Client: My target is a Sel1 repeat family protein from Spirochaetaceae: MVDNNKKKTIFNIIPEEGFIKIPKTGSVVVSSGDRVVLVRKANELMNKKDYNGAKRIYLAIEYSAGLIRLGDYYENNGNTLEALKMYKAAKAQAKLENISKKMADVLRVWLKS

The starting design is an 80-residue minibinder: MSDIIKKIKKILKKMIELARSEEFKEENPEELAKKVKQFLEKMIDIVENNEDVSKKIQKKAEKELQKLLNLFEDKSDKIQ

How does it sit?

Consultant: The structures are computed, so every binding effect is a prediction, not a measurement. Binder helix 1 touches target L107 and L111, helix 2 runs across the target from K85 to R108, and helix 3 stretches from the target's G78 loop to W110. This design is our first reference, the running best that each round modifies.

Client: What about E30R/Q80D? Binder E30 grazes target K101, and Q80 has no stable contact.

Consultant: The modelled interaction is essentially unchanged. Neither new residue engages the target, probably explaining why the charges are tolerated.

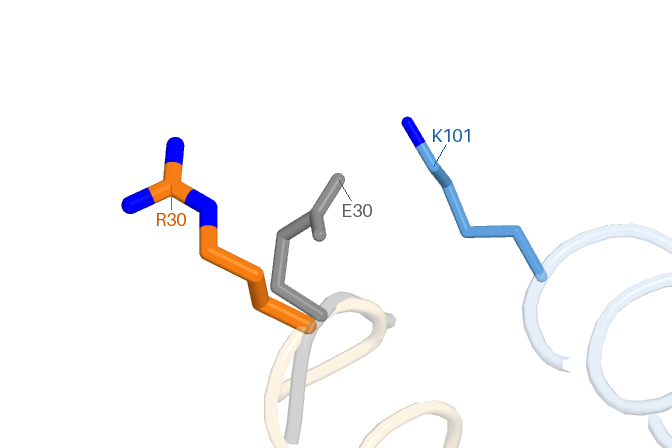
E30R near target K101, with the old side chain gray, the new orange and target residues blue. The close-ups each come from a single predicted structure, whose polar contacts are dashed; the discussion ignores those that don't recur across predictions.

Client: And L69A/S76D/I79A? L69 rests against target T80, L81, L84 and M103, I79 meets D105, V106 and V109, and S76 skims K102 and V106.

Consultant: Expect these to hurt badly. No reliable pose emerges, plausibly because the alanines leave two hydrophobic patches uncovered.

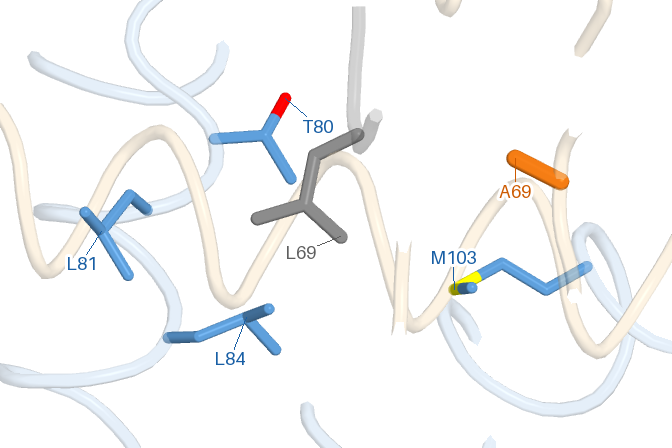
L69A overlaid on the reference pose, with target T80, L81, L84 and M103.

Client: E26W/L65M? E26 brushes target R108, while L65 lies against L81.

Consultant: The modelled interaction gets much weaker, without a dependable pose. Tryptophan's bulk or methionine's different shape could be responsible.

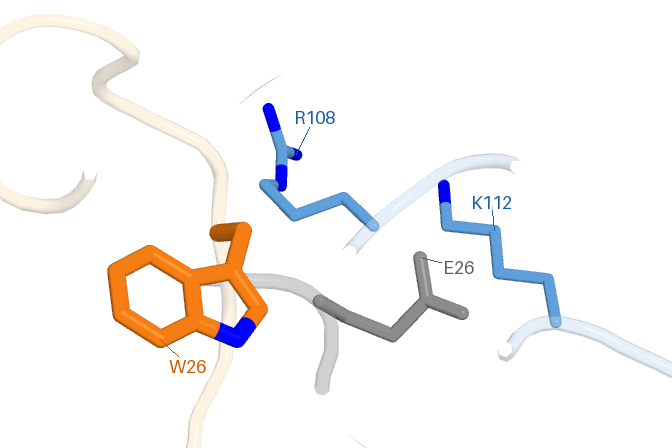
E26W overlaid on the reference pose, near target R108 and K112.

Client: K55E/L65E? Only L65 has a steady partner, target L81.

Consultant: This pair is expected to hurt greatly. Placement becomes uncertain, perhaps because a carboxylate is a poor neighbour for leucine.

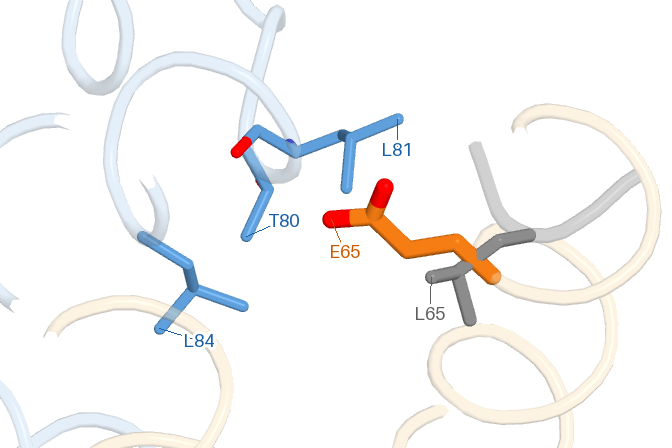
L65E overlaid on the reference pose, with target T80, L81 and L84.

Client: How does E26G/A33M/L71G fare? E26 skims target R108, A33 touches K101, and L71 meets W110.

Consultant: The modelled interaction is far weaker, with no convincing pose. Glycine may loosen helix 3, or methionine may crowd the interface.

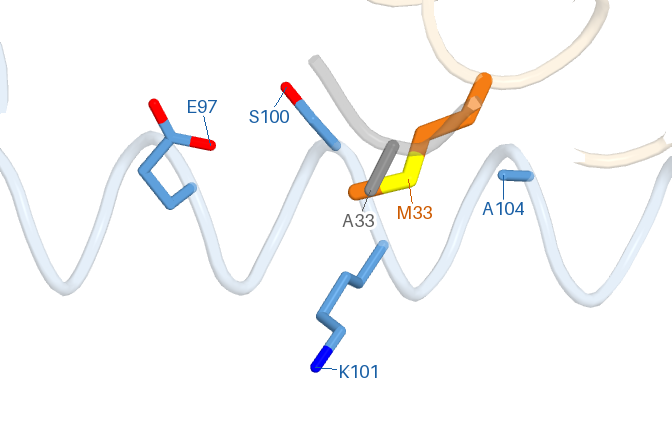
A33M among target E97, S100, K101 and A104.

Client: M15K/K25H/E30L? M15 contacts target L107, while the others make little or no contact.

Consultant: Together they are expected to hurt substantially. None holds a target contact, and binder K37 loses its salt bridge to target E97. Replacing the nonpolar cover on target L107 with a charge may contribute.

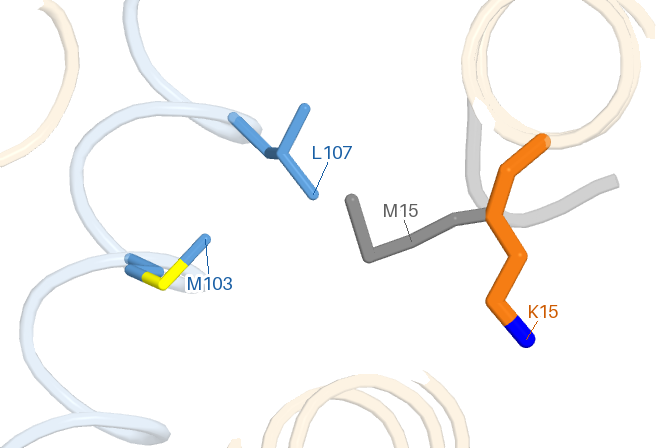
M15K beside target M103 and L107.

Client: K37A/Q66N? K37 pairs with target E97 and hydrogen-bonds to Q93. Q66 bonds to the target backbone at G78 and L81.

Consultant: The modelled interaction weakens sharply, leaving no trustworthy pose. Alanine cannot make lysine's polar contacts, though the two mutations' effects cannot be separated here.

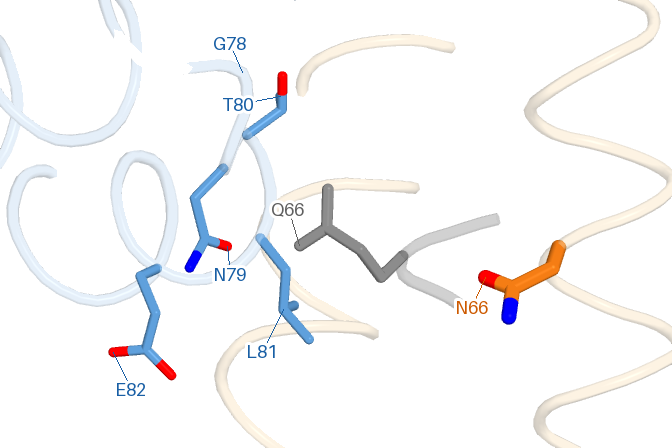
Q66N overlaid on the reference pose, beside target G78 through E82.

Client: E62D/N70H? E62 touches target L81 and pairs with K85, close to the like-charged E82. N70 grazes target G78.

Consultant: These are expected to hurt considerably. D62 keeps both partners, but the binder shifts and loses its bridge to target E97. The shorter acid might pull it out of position.

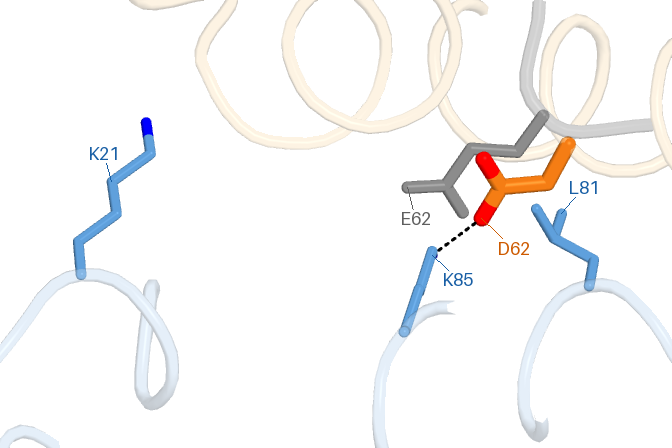
E62D with target K21, L81 and K85.

Client: E26D/E41K/D45I? D45 forms a salt bridge with target K88. E41 lightly contacts target K88, Q93 and L96, as E26 does R108.

Consultant: A much weaker modelled interaction results, with the pose unresolved. Removing two acids and adding a lysine near target K88 probably turns attraction into repulsion.

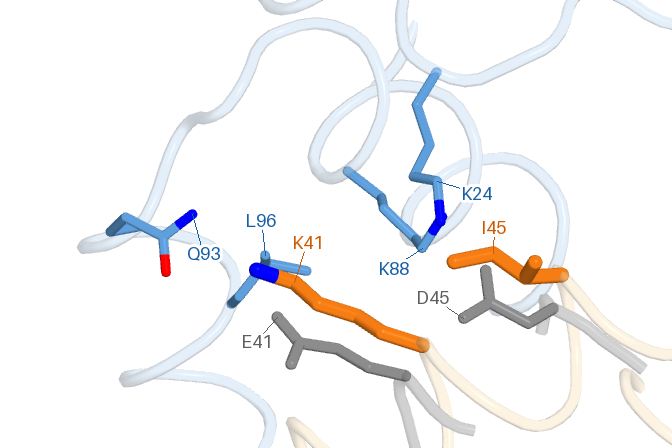
E41K/D45I overlaid on the reference pose, near target K88, Q93 and L96.

Client: R20E/K37S/E41I? R20 leans on target L111, K37 bridges to E97, and E41 skims the L96 area.

Consultant: The combination is expected to hurt severely. No clear pose remains, and losing the lysine's salt bridge is again a suspect.

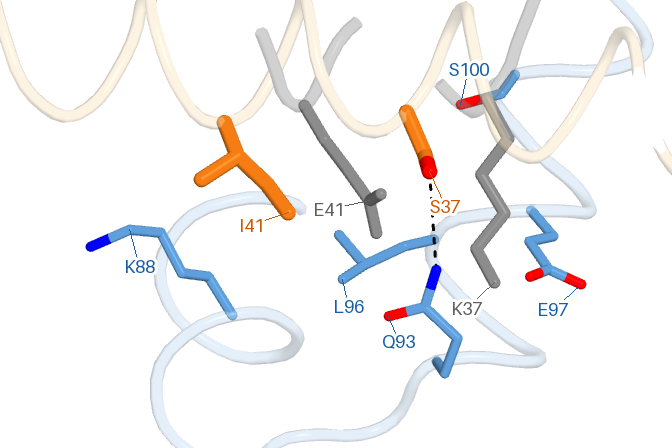
K37S/E41I facing target K88, Q93, L96 and E97.

Client: V36I/I79V? V36 sits against target S100 and A104, and I79 against D105, V106 and V109.

Consultant: The modelled interaction gets far weaker. I36 adds target M103, but V79 retains only V109, and the bridge to E97 disappears. Even one added or missing carbon may disturb the fit.

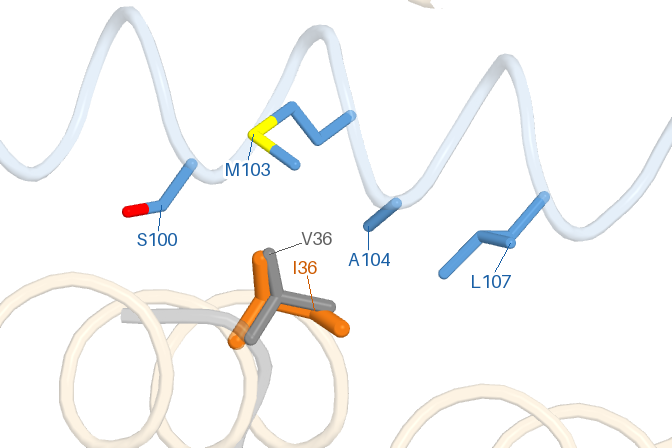
V36I among target S100, M103, A104 and L107.

Client: Q58E/F72N/K75V? F72 nestles among target M103, V106, L107 and W110. K75 shares V106 and W110, while Q58 lacks a steady partner.

Consultant: Expect them to hurt heavily. The binder cannot be placed reliably, plausibly because small, polar asparagine cannot replace a ring in that hydrophobic patch.

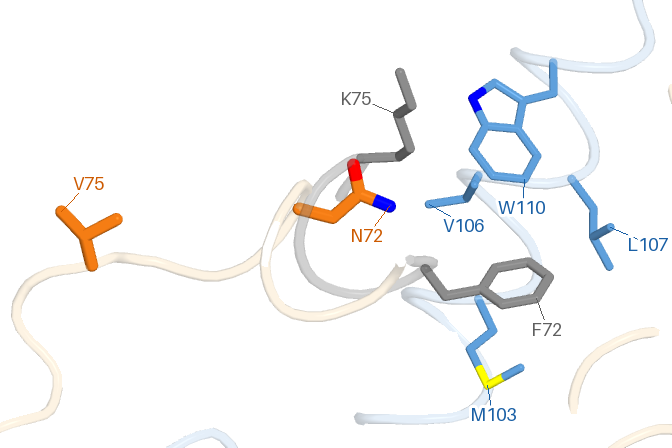
F72N/K75V overlaid on the reference pose, with target M103, V106, L107 and W110.

Client: S76K/I79P? S76 brushes target V106, and I79 covers it along with D105 and V109.

Consultant: The modelled interaction gets weaker. Neither replacement holds a contact, and binder K75 leaves target V106. Proline probably frays the helix end.

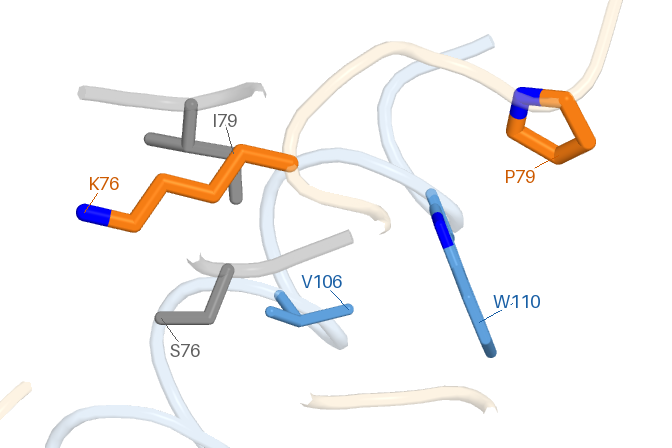
S76K/I79P near target V106 and W110, with the old binder overlaid on the new pose.

Client: N50S/K55D? Neither original residue consistently touches the target.

Consultant: Predicted binding stays about level, so the starting design remains the reference. The replacements make no lasting contacts either.

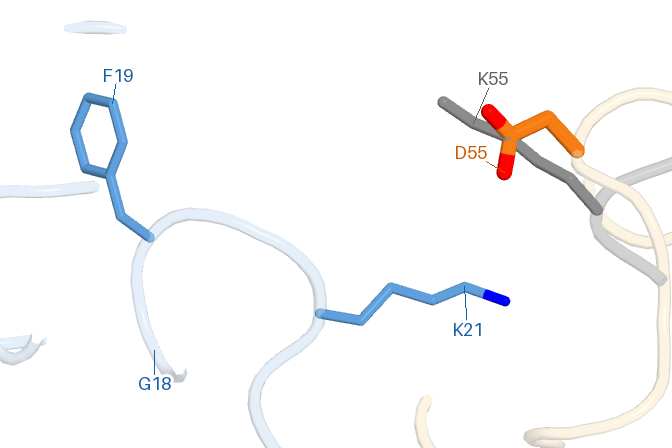
K55D with target G18, F19 and K21.

Client: L65I/Q66N/D74K? L65 touches target L81, Q66 bonds to the backbone of G78 and L81, and D74 has no regular partner.

Consultant: The modelled interaction gets stronger, and all three enter the reference. I65 keeps target L81, N66 adds a backbone bond to target T80, and binder N70 now bonds to G78 and T80, although helix 1 loses some packing. The shorter amide may draw helix 3 closer to this loop. No mutation earns sole credit, but K37A now looks the likelier problem in K37A/Q66N.

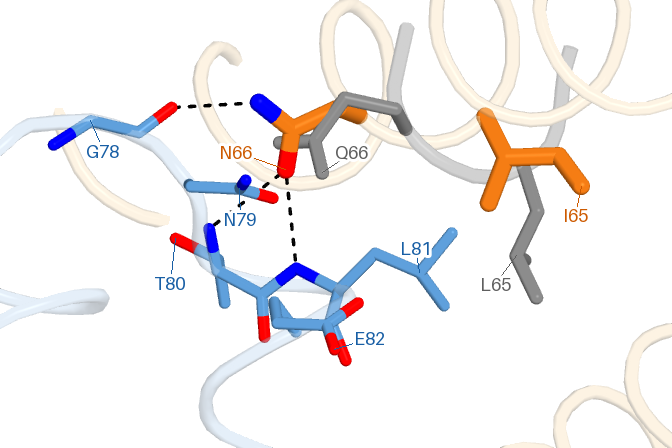
L65I/Q66N beside target G78 through E82.

Client: R20I/I44F? R20 contacts target L111, and I44 fits among L84, K85 and K88.

Consultant: Against the new reference, this is expected to hurt greatly. The pose is uncertain. Phenylalanine may be too large, or the arginine may be missed.

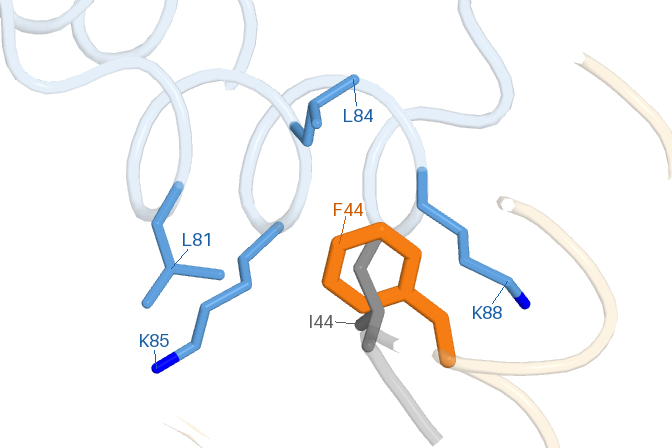
I44F among target L81, L84, K85 and K88.

Client: E27Q/E41M? E27 has no stable contact, and E41 just reaches target Q93 and L96.

Consultant: These are expected to help, and both join the reference. Q27 remains unengaged, while M41 settles against target K88 and L96. Flexible, nonpolar methionine probably suits the leucine and the lysine's hydrocarbon stem. Isoleucine here fared poorly, but it is branched and came with R20E/K37S.

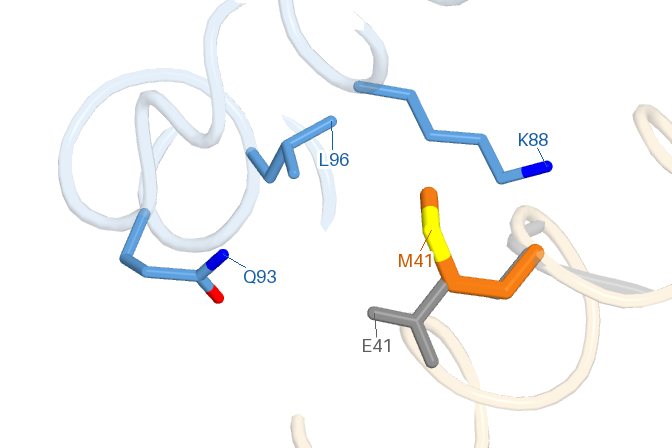
E41M with target K88, Q93 and L96.

Client: K37T/M41W/L69S? K37 engages target Q93 and E97, M41 meets K88 and L96, and L69 covers T80, L81, L84 and M103.

Consultant: The modelled interaction becomes much weaker, with no credible pose. Lost charge, added bulk and lost hydrophobic packing could each contribute.

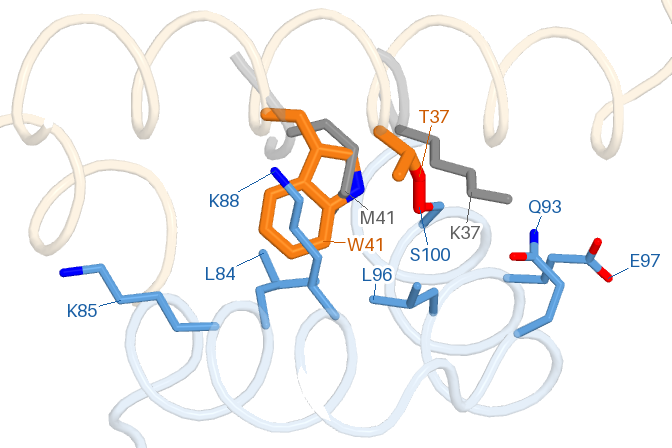
K37T/M41W near target K88, Q93, L96 and E97.

Client: Which design is best overall?

Consultant: The one carrying E27Q/E41M/L65I/Q66N/D74K, whose modelled interaction is far stronger than the start's: MSDIIKKIKKILKKMIELARSEEFKEQNPEELAKKVKQFLMKMIDIVENNEDVSKKIQKKAEKEINKLLNLFEKKSDKIQ

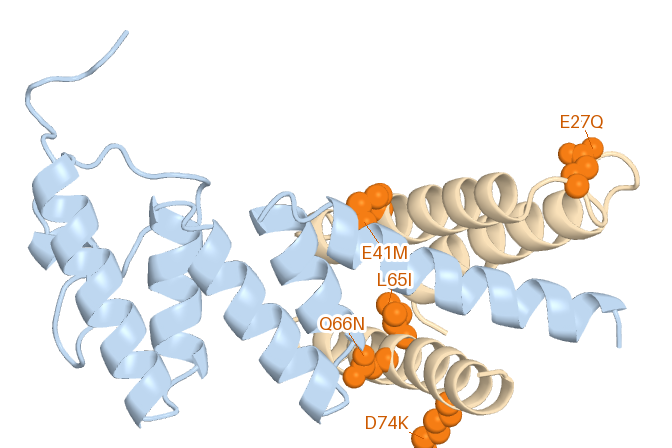
The final complex, with the target pale blue, the binder pale orange and mutated side chains as orange spheres.

Client: So what does this target want?

Consultant: The predictions favor a hydrophobic core with polar edges, though mutations came in groups, so individual roles are inferred. In the core, binder V36, L40, I44, I65 and L69 supply aliphatic side chains to target L81, L84, M103 and A104. The binder's aromatic F72, supported by M15 and I79, covers the target from V106 to W110, and flexible M41 reaches target L96.

At the edges, they favor lysine at binder position 37 for target E97, acids at 45 and 48 for K88, and glutamate at 62 for K85. The short amides of binder N66 and N70 suit the target's backbone around G78.

They argue against small or polar replacements in the core, extra bulk at binder 36 or 44, tryptophan at 41, positive charge facing target K88, and glycine or proline in helix 3. Every round that lost the bridge to target E97 had much weaker predicted binding.